# Nanobody changes against the Cdc37 Hsp90-binding domain of *Rotaria socialis*

The target is the Cdc37 Hsp90 binding domain-containing protein from *Rotaria socialis*, and the binder is a nanobody.

Target sequence: MVGMIVLRVVQQNQLNLEKYGKCLDFDKSQQILEENIVLVCQEAYDYLVRWSINIAMDDDFVGMARVSNQALVIEFILKLIKNKKDGTIECTKAFFRRILTDGRYREDFRSEHHMLEQHINKRAQQQNGTVEAEDEKD

Starting nanobody: QVQLVESGGGLVQPGGRLRLSCAASGFEDFFYSMQWYRQSPGTERELVAAIRPFSDRTDYGDSVKGRFTISRDNAKTTVYLEMNSLKPEDTATYYCSATDDGEEYWGRGTQVTVSS

Predicted starting complex, target first:
């Protein structure tokens, strides 16, 4: 038994997290997160970033952009929670209200997403490059 | 309603240090951008430093890079400008500014004077 069971969000919510990660629009993204608020956590963010790296390793940059966007949404909400001390639901609603209504907020988000994509691509290339270097040793 | 109040200005010798504060009230849950501007008599206001609300990325005017640092506290109610290696050219009225939902808000300013 996992002692005093430490529930793992990904393990217990993987289907909903993957549905969220593939989501294409903010309205559906908001609905999924509000119905599954446990997904607004660091573990879910980490899962989506790792998934994005794996997608990029297969040269699927459109899929990587989609999943990394969803990871960044969670990160922005977590930052609101940390700074405002409001509940998770309230911070989730606040994020989506601003992203839908304020272009400066969208610009900050978009700029951060571009940099996250560059980081993910570097990580994917390094992992692919490491595999190539090991194969060429002999 | 949003109000911005600057403090921390004063007279300081060249090479000195000063910390400005901008106390904010009436903001909702976000600061989209918070900025420091400065203005000397006979000149237009110039951007000194800016901080983005979520990324925390900062931007600086060329004349203050490396000497000034903008920051905010965890409660997001106060923004600071740490000014180091002050020069006579830094003498100005310093203003805190924010834009929220298309409305611009300005403080009344605090005077910084750098002289021997």
């Amino acid at each position: 038994m996992v002692g005093m069971i430490v529930l793992r969000v990904v393990q217990q919510n993987q289907l909903n997290l993957e549905k969220y990660g593939k989501c294409l629009d903010f309205d559906k993204s908001q609905q999924i997160l509000e119905e599954n608020i446990v997904l607004v956590c660091q573990e879910a963010y980490d899962y989506l970033v790792r998934w994005s790296i794996n997608i990029a390793m297969d040269d699927d940059f459109v899929g990587m952009a989609r999943v990394s966007n969803q990871a960044l949404v969670i990160e922005f909400i977590l930052k609101l929670i940390k700074n405002k001390k409001d509940g998770t639901i309230e911070c989730t609603k606040a994020f989506f209200r601003r992203i839908l209504t304020d272009g400066r907020y969208r610009e900050d988000f978009r700029s951060e997403h571009h940099m996250l994509e560059q980081h993910i691509n570097k990580r994917a290339q390094q992992q692919n490059g490491t595999v190539e270097a090991e194969d060429e040793k002999d | 309603q949003v109000q911005l109040v600057e403090s921390g200005g004063g007279l300081v010798q060249p090479g000195g240090r000063l910390r400005l504060s901008c106390a904010a009230s009436g903001f909702e849950d976000f600061f989209y951008s918070m900025q420091w501007y400065r203005q000397s008599p006979g000149t237009e206001r110039e951007l000194v430093a800016a901080i983005r609300p979520f990324s925390d990325r900062t931007d600086y005017g060329d004349s203050v890079k490396g000497r000034f640092t903008i920051s905010r506290d965890n409660a997001k109610t106060t923004v600071y400008l740490e000014m180091n290696s002050l020069k006579p050219e830094d003498t100005a009225t310093y203003y805190c500014s924010a834009t929220d939902d298309g409305e611009e808000y300005w403080g009344r300013g605090t005077q910084v004077t750098v002289s021997s």

Every structure and every outcome on this page is a computer prediction; none has been measured in an experiment. Residues are numbered sequentially along each chain shown, not by an antibody numbering scheme.

## Trial 1: F30→D

F30 sits in CDR1 of the nanobody. The starting design has no reliably predicted placement on the target, so no contact can be assigned to this phenylalanine. The change swaps a large aromatic side chain for a small, negatively charged one.

F30→D is predicted to stabilize the complex, and it becomes the running best. D30 now hydrogen-bonds to the target's N83, on a helix. A likely reason is that a polar side chain suits N83 better than a greasy ring does.

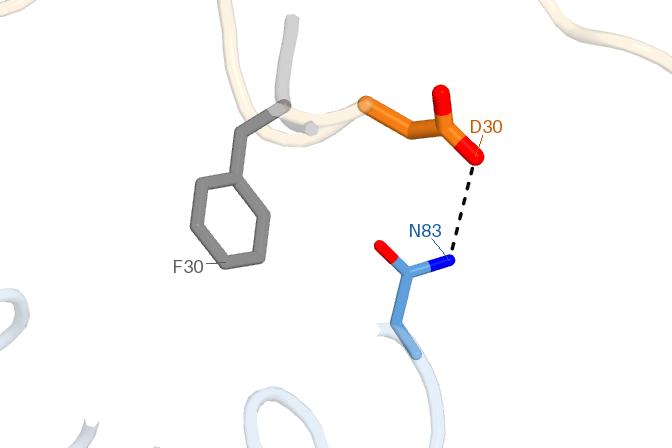
F30→D, with the old side chain in gray, the new one in orange and the target's N83 in blue; the old binder is laid onto the new pose. Only one of the repeated predictions is pictured each time, with dashes for its possible hydrogen bonds; the description keeps to bonds found in a majority of the models.

## Trial 2: D29→F, F54→L and S55→R

D29, in CDR1, lies against the target's K84 and forms salt bridges with K84 and R98. In CDR2, F54 rests on the target's F76 and K79, and its backbone hydrogen-bonds to D108. Its neighbor S55 bonds to D108 through both backbone and side chain, and touches E112.

Together the three changes are predicted to boost binding, and all are carried forward. The pose shifts. F29 has no lasting contact, while L54 reaches F76, Y105, D108 and F109, with backbone hydrogen bonds to K79 and D108. R55 forms salt bridges with the target's E75 and E112. Elsewhere, the binder's E28 gains a salt bridge with R98, D30 settles on L80 and F31 on A94, while F31 leaves N83 and both S33 and Q35 leave R104. New charge pairing and greasy contact may both help, but the trial cannot divide the credit.

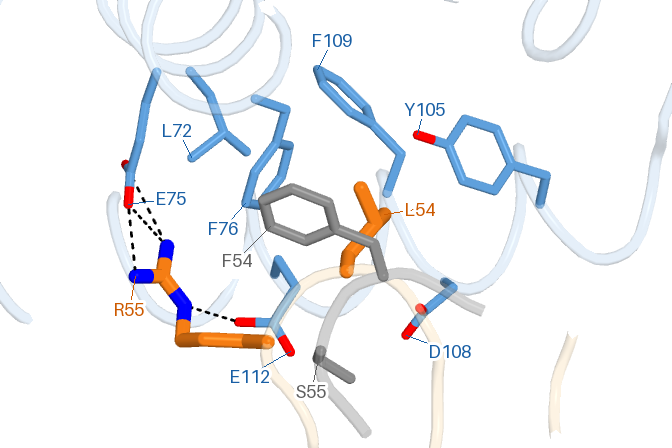
F54→L and S55→R beside the target's F76, Y105, D108, F109 and E112.

## Trial 3: F31→W and D101→Y

F31, in CDR1, nestles against the target's L80, A94, R98 and Y105. D101, in CDR3, touches the target's D102 and hydrogen-bonds to it through its backbone, despite the like charges nearby. Its side chain also hydrogen-bonds to the backbone of G103.

A large predicted loss follows, and the running best stands. The model no longer places the binder with confidence, so neither new residue has contacts worth reading. Tryptophan is bulkier than phenylalanine, and tyrosine lacks aspartate's charge; either difference could matter, and the pair cannot be separated.

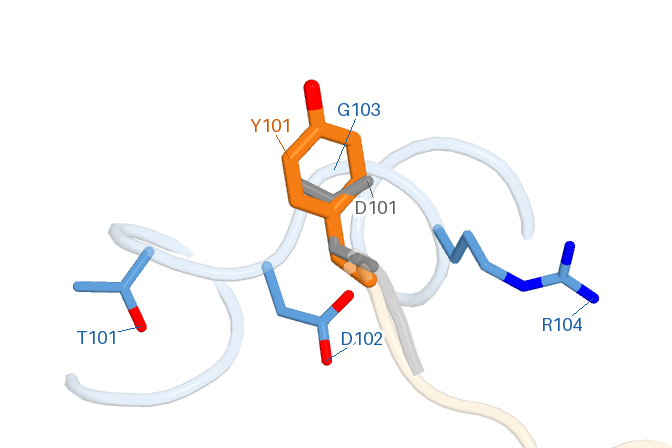
D101→Y near the target's D102, G103 and R104, with the variant laid onto the earlier design's pose.

## Trial 4: E28→Q and Y32→D

Both positions are in CDR1. E28 forms salt bridges with two target arginines, R97 and R98. Y32 makes only slight contact with R98.

This pair is predicted to destabilize the complex severely, and neither change is kept. No trustworthy interface remains to show what Q28 or D32 would touch. Glutamine is neutral and cannot replace glutamate's salt bridges, which may contribute to the loss. The slight contact at Y32 does not explain what its replacement adds.

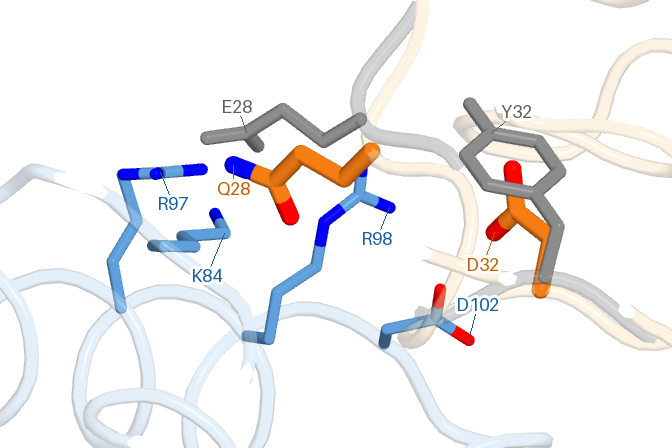
E28→Q and Y32→D facing the target's R97 and R98, with the variant laid onto the earlier design's pose.

## Trial 5: R52→Q and R55→G

These CDR2 arginines face acidic parts of the target. R52 lies against D108 and forms a salt bridge with it. R55 pairs with E75 and E112 and also rests on F76.

The two changes are predicted to diminish binding by a wide margin, so the running best is unchanged. The predicted pose becomes too uncertain to assign contacts to Q52 or G55. Removing two positive charges opposite acidic residues may be costly as a combination, but this trial does not show which one matters more.

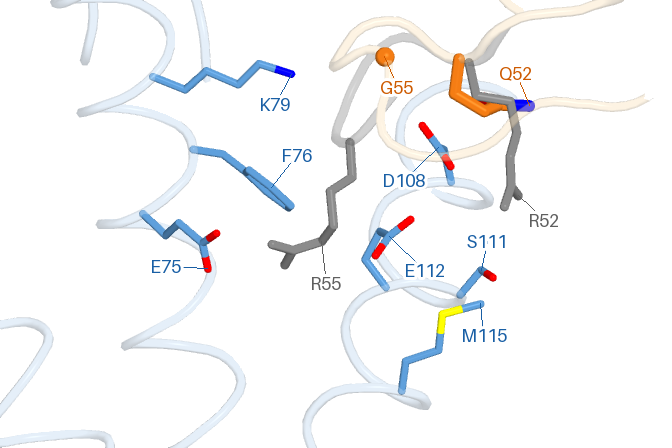
R52→Q and R55→G near the target's E75, F76, D108 and E112, with the variant laid onto the earlier design's pose.

## Trial 6: D56→F

D56, also in CDR2, forms a salt bridge with the target's K79. The change replaces its negative charge with an uncharged aromatic ring.

The result is a large predicted loss, and D56 stays. F56 comes with no dependable pose. Since this change is made alone, the loss belongs to it, and the likely reason is that phenylalanine cannot pair with the charge on K79.

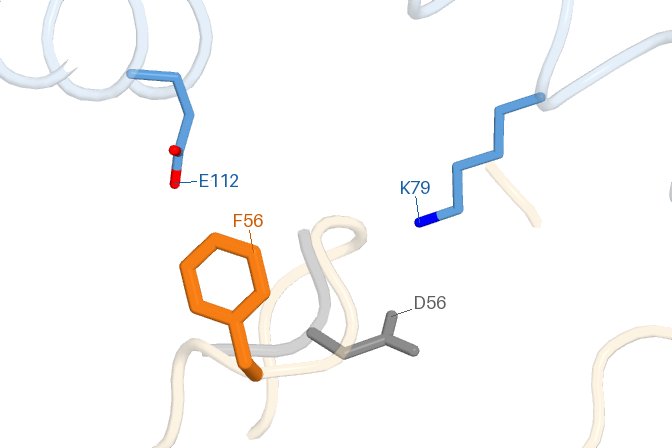
D56→F near the target's K79 and E112, with the variant laid onto the earlier design's pose.

## Trial 7: F31→R

F31 still rests on the target's L80, A94, R98 and Y105. Here the aromatic ring gives way to a long, positively charged side chain.

F31→R is predicted to destabilize the complex strongly, and it is dropped. The model cannot settle on a placement for the binder. Arginine probably suits this spot poorly because it brings positive charge close to the target's own R98 and gives up a greasy side chain beside L80 and A94.

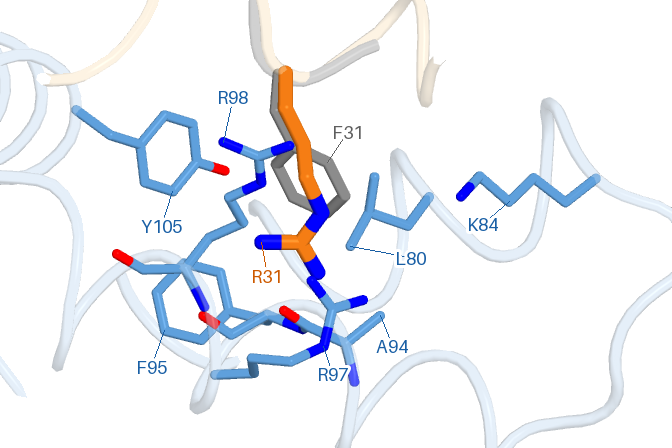
F31→R among the target's L80, A94, R98 and Y105, with the variant laid onto the earlier design's pose.

## Trial 8: L54→F

L54 touches the target's F76, Y105, D108 and F109, and its backbone hydrogen-bonds to K79 and D108. This change restores the starting design's residue at that position, with the rest of the running best kept.

It is predicted to diminish binding, though a readable pose survives; L54 is retained. F54 now lies against E75, F76, K79 and E112, keeping its backbone bond to K79 but not the one to D108. D30 gains a salt bridge with K84. In exchange, R52 loses its salt bridge with D108, D56 loses its own with K79, and P53 loses a backbone hydrogen bond to K79. The larger ring may simply fit less well here than leucine.

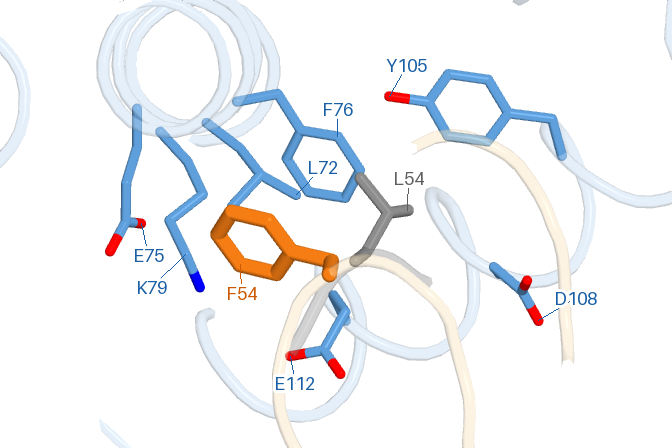
L54→F near the target's F76, K79, Y105, D108 and E112.

## Trial 9: D30→L, L54→F and D101→L

D30 touches the target's L80. L54 has the contacts described in Trial 8, and D101 still bonds to D102 and to the backbone of G103. All three positions receive greasy side chains.

The set brings a large predicted loss and is not carried forward. Unlike L54→F alone, it leaves no confident placement. The added changes at D30 and D101 therefore appear to make matters worse, perhaps because both remove a charged, polar side chain, but their shares are unknown.

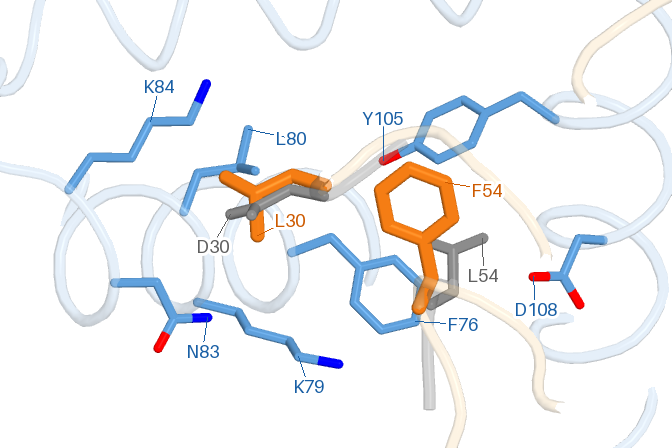
D30→L and L54→F near the target's F76, K79, L80, Y105 and D108, with the variant laid onto the earlier design's pose.

## Trial 10: D56→R and R57→H

D56 pairs with the target's K79. Next to it, R57 forms a salt bridge with E112 and lies against both E112 and M115.

Together these changes are predicted to destabilize the complex by a large margin, and the running best holds. No reliable contacts can be read for R56 or H57. Placing arginine opposite K79 sets like charges against each other, a plausible problem given the loss already seen with D56→F. What R57→H adds remains unclear.

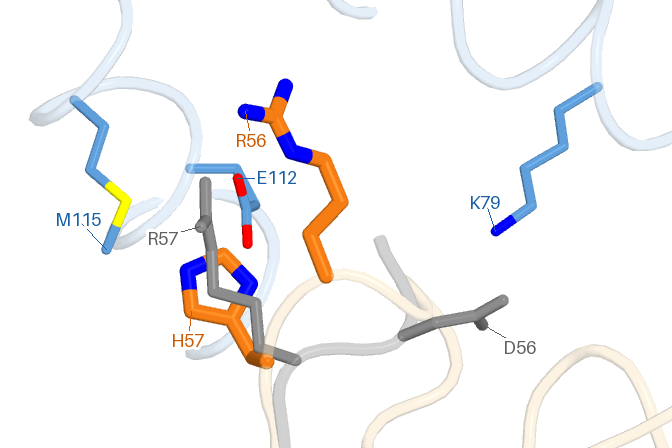
D56→R and R57→H near the target's K79, E112 and M115, with the variant laid onto the earlier design's pose.

## Trial 11: F31→Y and R57→M

F31 keeps its place against L80, A94, R98 and Y105 of the target, and R57 its salt bridge with E112. Tyrosine retains an aromatic ring but adds a hydroxyl; methionine gives up arginine's charge.

Binding is predicted to drop sharply, and both changes are discarded. The binder again lacks a well-defined predicted position. The extra polar group at 31 and the missing charge at 57 are both possible causes, and nothing here isolates either.

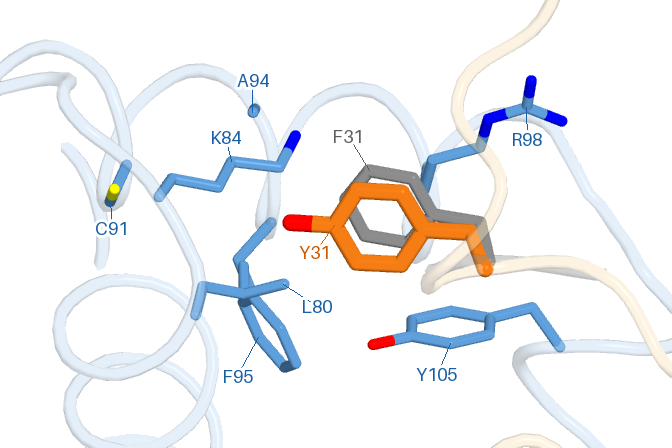
F31→Y among the target's L80, A94, R98 and Y105, with the variant laid onto the earlier design's pose.

## Trial 12: F31→L and L54→F

F31 and L54 both touch the target's Y105. F31 also meets L80, A94 and R98, while L54 meets F76, D108 and F109. The change puts leucine at 31 and phenylalanine at 54.

The swap carries a large predicted loss, and the running best remains in place. Confidence in the pose disappears, whereas L54→F alone keeps one. F31→L therefore seems to add harm in this setting, possibly because leucine is greasy but not aromatic.

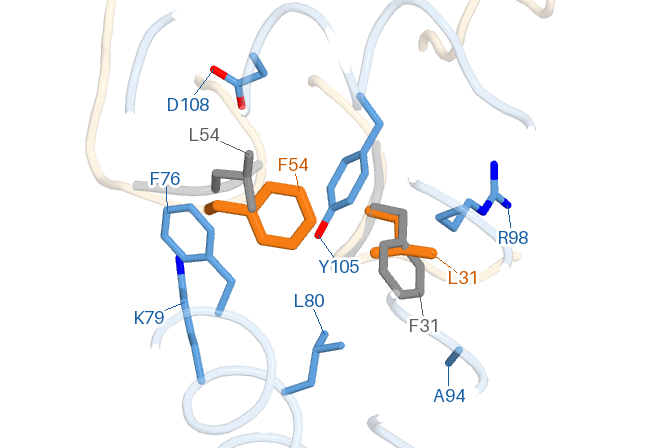
F31→L and L54→F near the target's F76, L80, A94, Y105 and D108, with the variant laid onto the earlier design's pose.

## Trial 13: R55→S and T99→S

R55 forms salt bridges with the target's E75 and E112 and rests on F76. T99, in CDR3, hydrogen-bonds to the target's R104. The first change restores the starting residue at 55; the second trims a side chain while keeping its hydroxyl.

The pair is predicted to stabilize the complex, and both changes enter the running best. S55 bonds to D108 through backbone and side chain and touches E112, while S99 keeps the bond to R104. L54 also gains contact with E112, although P53 loses its backbone bond to K79 and R57 loses its packing against E112 and M115. Small polar side chains seem to suit both places, but the gain cannot be assigned to either one.

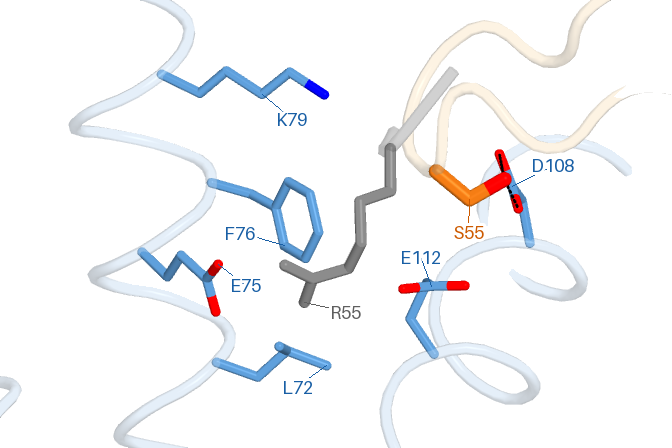
R55→S near the target's E75, F76, D108 and E112.

## Trial 14: F31→V

F31 again contacts the target's L80, A94, R98 and Y105. Valine is also greasy, but smaller and without a ring.

This single change is predicted to diminish binding greatly, and F31 is kept. V31 has no pose firm enough to interpret. The likely reason is that valine offers too little surface, and no aromatic ring, to replace phenylalanine.

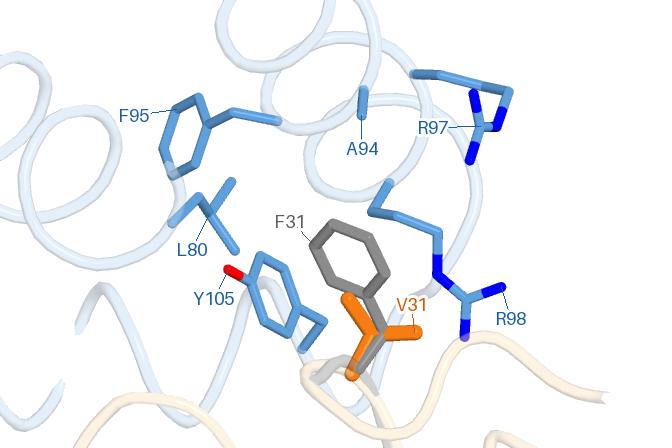
F31→V among the target's L80, A94, R98 and Y105, with the variant laid onto the earlier design's pose.

## Trial 15: D30→V

In the running best, D30 rests against the target's L80. The change exchanges its charge for a compact greasy side chain.

A large predicted loss results, so D30 stays. The binder's placement is no longer dependable. The contacts do not explain this well, since valine might be expected to tolerate a greasy neighbor such as L80.

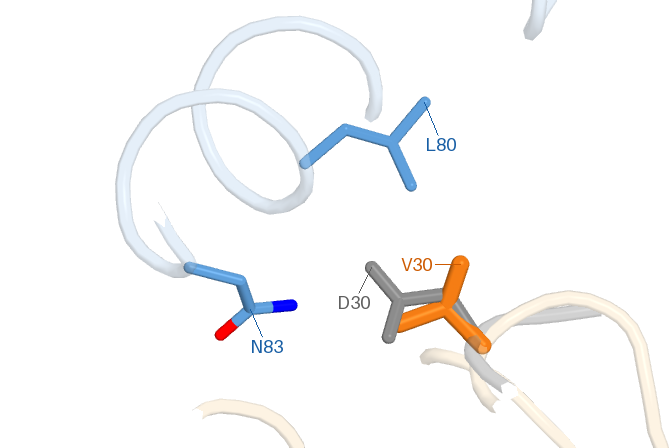
D30→V near the target's L80 and N83, with the variant laid onto the earlier design's pose.

## Trial 16: Y32→I

Y32 has only a marginal contact with the target's R98. Isoleucine removes both its ring and its hydroxyl.

The change is predicted to destabilize the complex, though not to the point of losing the pose, and it is not adopted. I32 has no lasting contact. R52 gains a hydrogen bond to S111, R57 touches M115 and S99 touches R104, but L54 loses its backbone bond to K79 and its packing against D108 and F109. Those losses at L54 may account for the result, though how position 32 causes them is not evident.

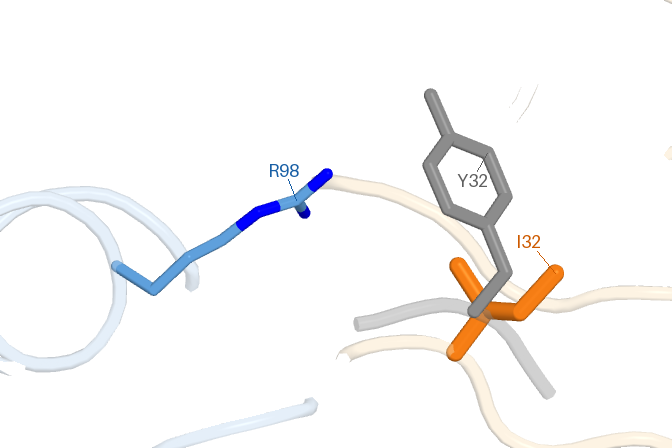
Y32→I near the target's R98.

## Trial 17: S99→G and D100→E

S99 hydrogen-bonds to the target's R104. Beside it in CDR3, D100 forms a salt bridge with R98 and a backbone hydrogen bond to R104, while sitting near the like-charged D102.

Together the changes are predicted to weaken the complex drastically, and the running best stands. Neither new residue has a trustworthy position. Glycine has no side chain to hydrogen-bond with R104, and glutamate is longer than aspartate though equally charged; either could contribute.

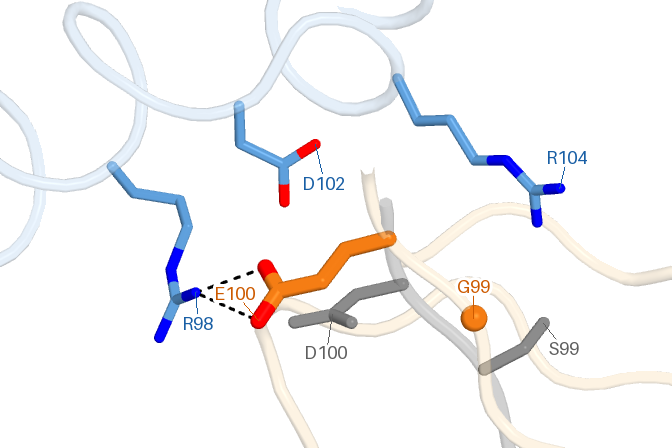
S99→G and D100→E near the target's R98, D102 and R104, with the variant laid onto the earlier design's pose.

## The overall best design

The design from Trial 13 is the overall best. It differs from the start by D29→F, F30→D, F54→L and T99→S, and it carries a large predicted gain over it. Confidence in its predicted interface is moderate.

Final nanobody: QVQLVESGGGLVQPGGRLRLSCAASGFEFDFYSMQWYRQSPGTERELVAAIRPLSDRTDYGDSVKGRFTISRDNAKTTVYLEMNSLKPEDTATYYCSASDDGEEYWGRGTQVTVSS

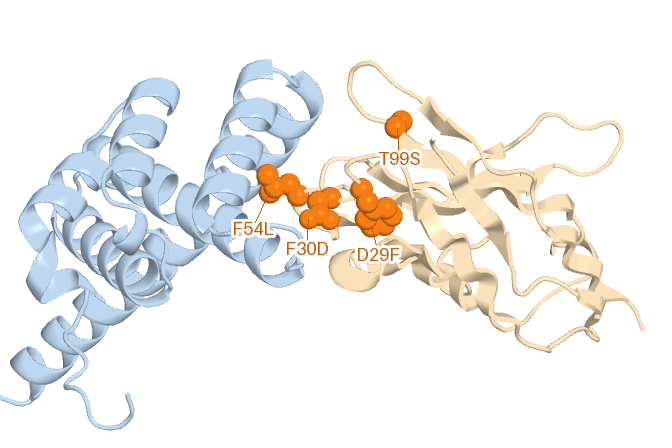
The whole final complex, with the target in pale blue, the binder in pale orange and the side chains that differ from the start as orange spheres.

## What this target wants from a binder

The predictions favor a binder that matches a mixed surface: greasy patches around the target's F76, L80, A94, Y105 and F109, basic residues at K79, R97, R98 and R104, and acidic ones at D108 and E112.

In CDR1, position 31 favors phenylalanine. Arginine and valine each fail there alone, and tryptophan, tyrosine and leucine fail in combinations. Position 30 favors aspartate over valine, although the contacts do not fully say why. Glutamate at 28 suits R97, but its replacement was tested only alongside another change. Tyrosine at 32 is preferred to isoleucine despite its slight contact.

In CDR2, leucine at 54 is favored over phenylalanine, and position 56 needs a negative charge for K79. Serine at 55 suits D108, though arginine also worked in an earlier background. Arginines at 52 and 57 pair with D108 and E112; their importance is likely but not isolated.

In CDR3, a small hydroxyl side chain at 99 suits R104, and aspartates at 100 and 101 contact R98 and the D102–G103 stretch. Changes there came only in combinations, so those lessons are tentative.

The predictions advise against placing positive charge near K79 or R98, shrinking or charging the ring at 31, and trading the acidic side chains at 30 and 56 for greasy ones.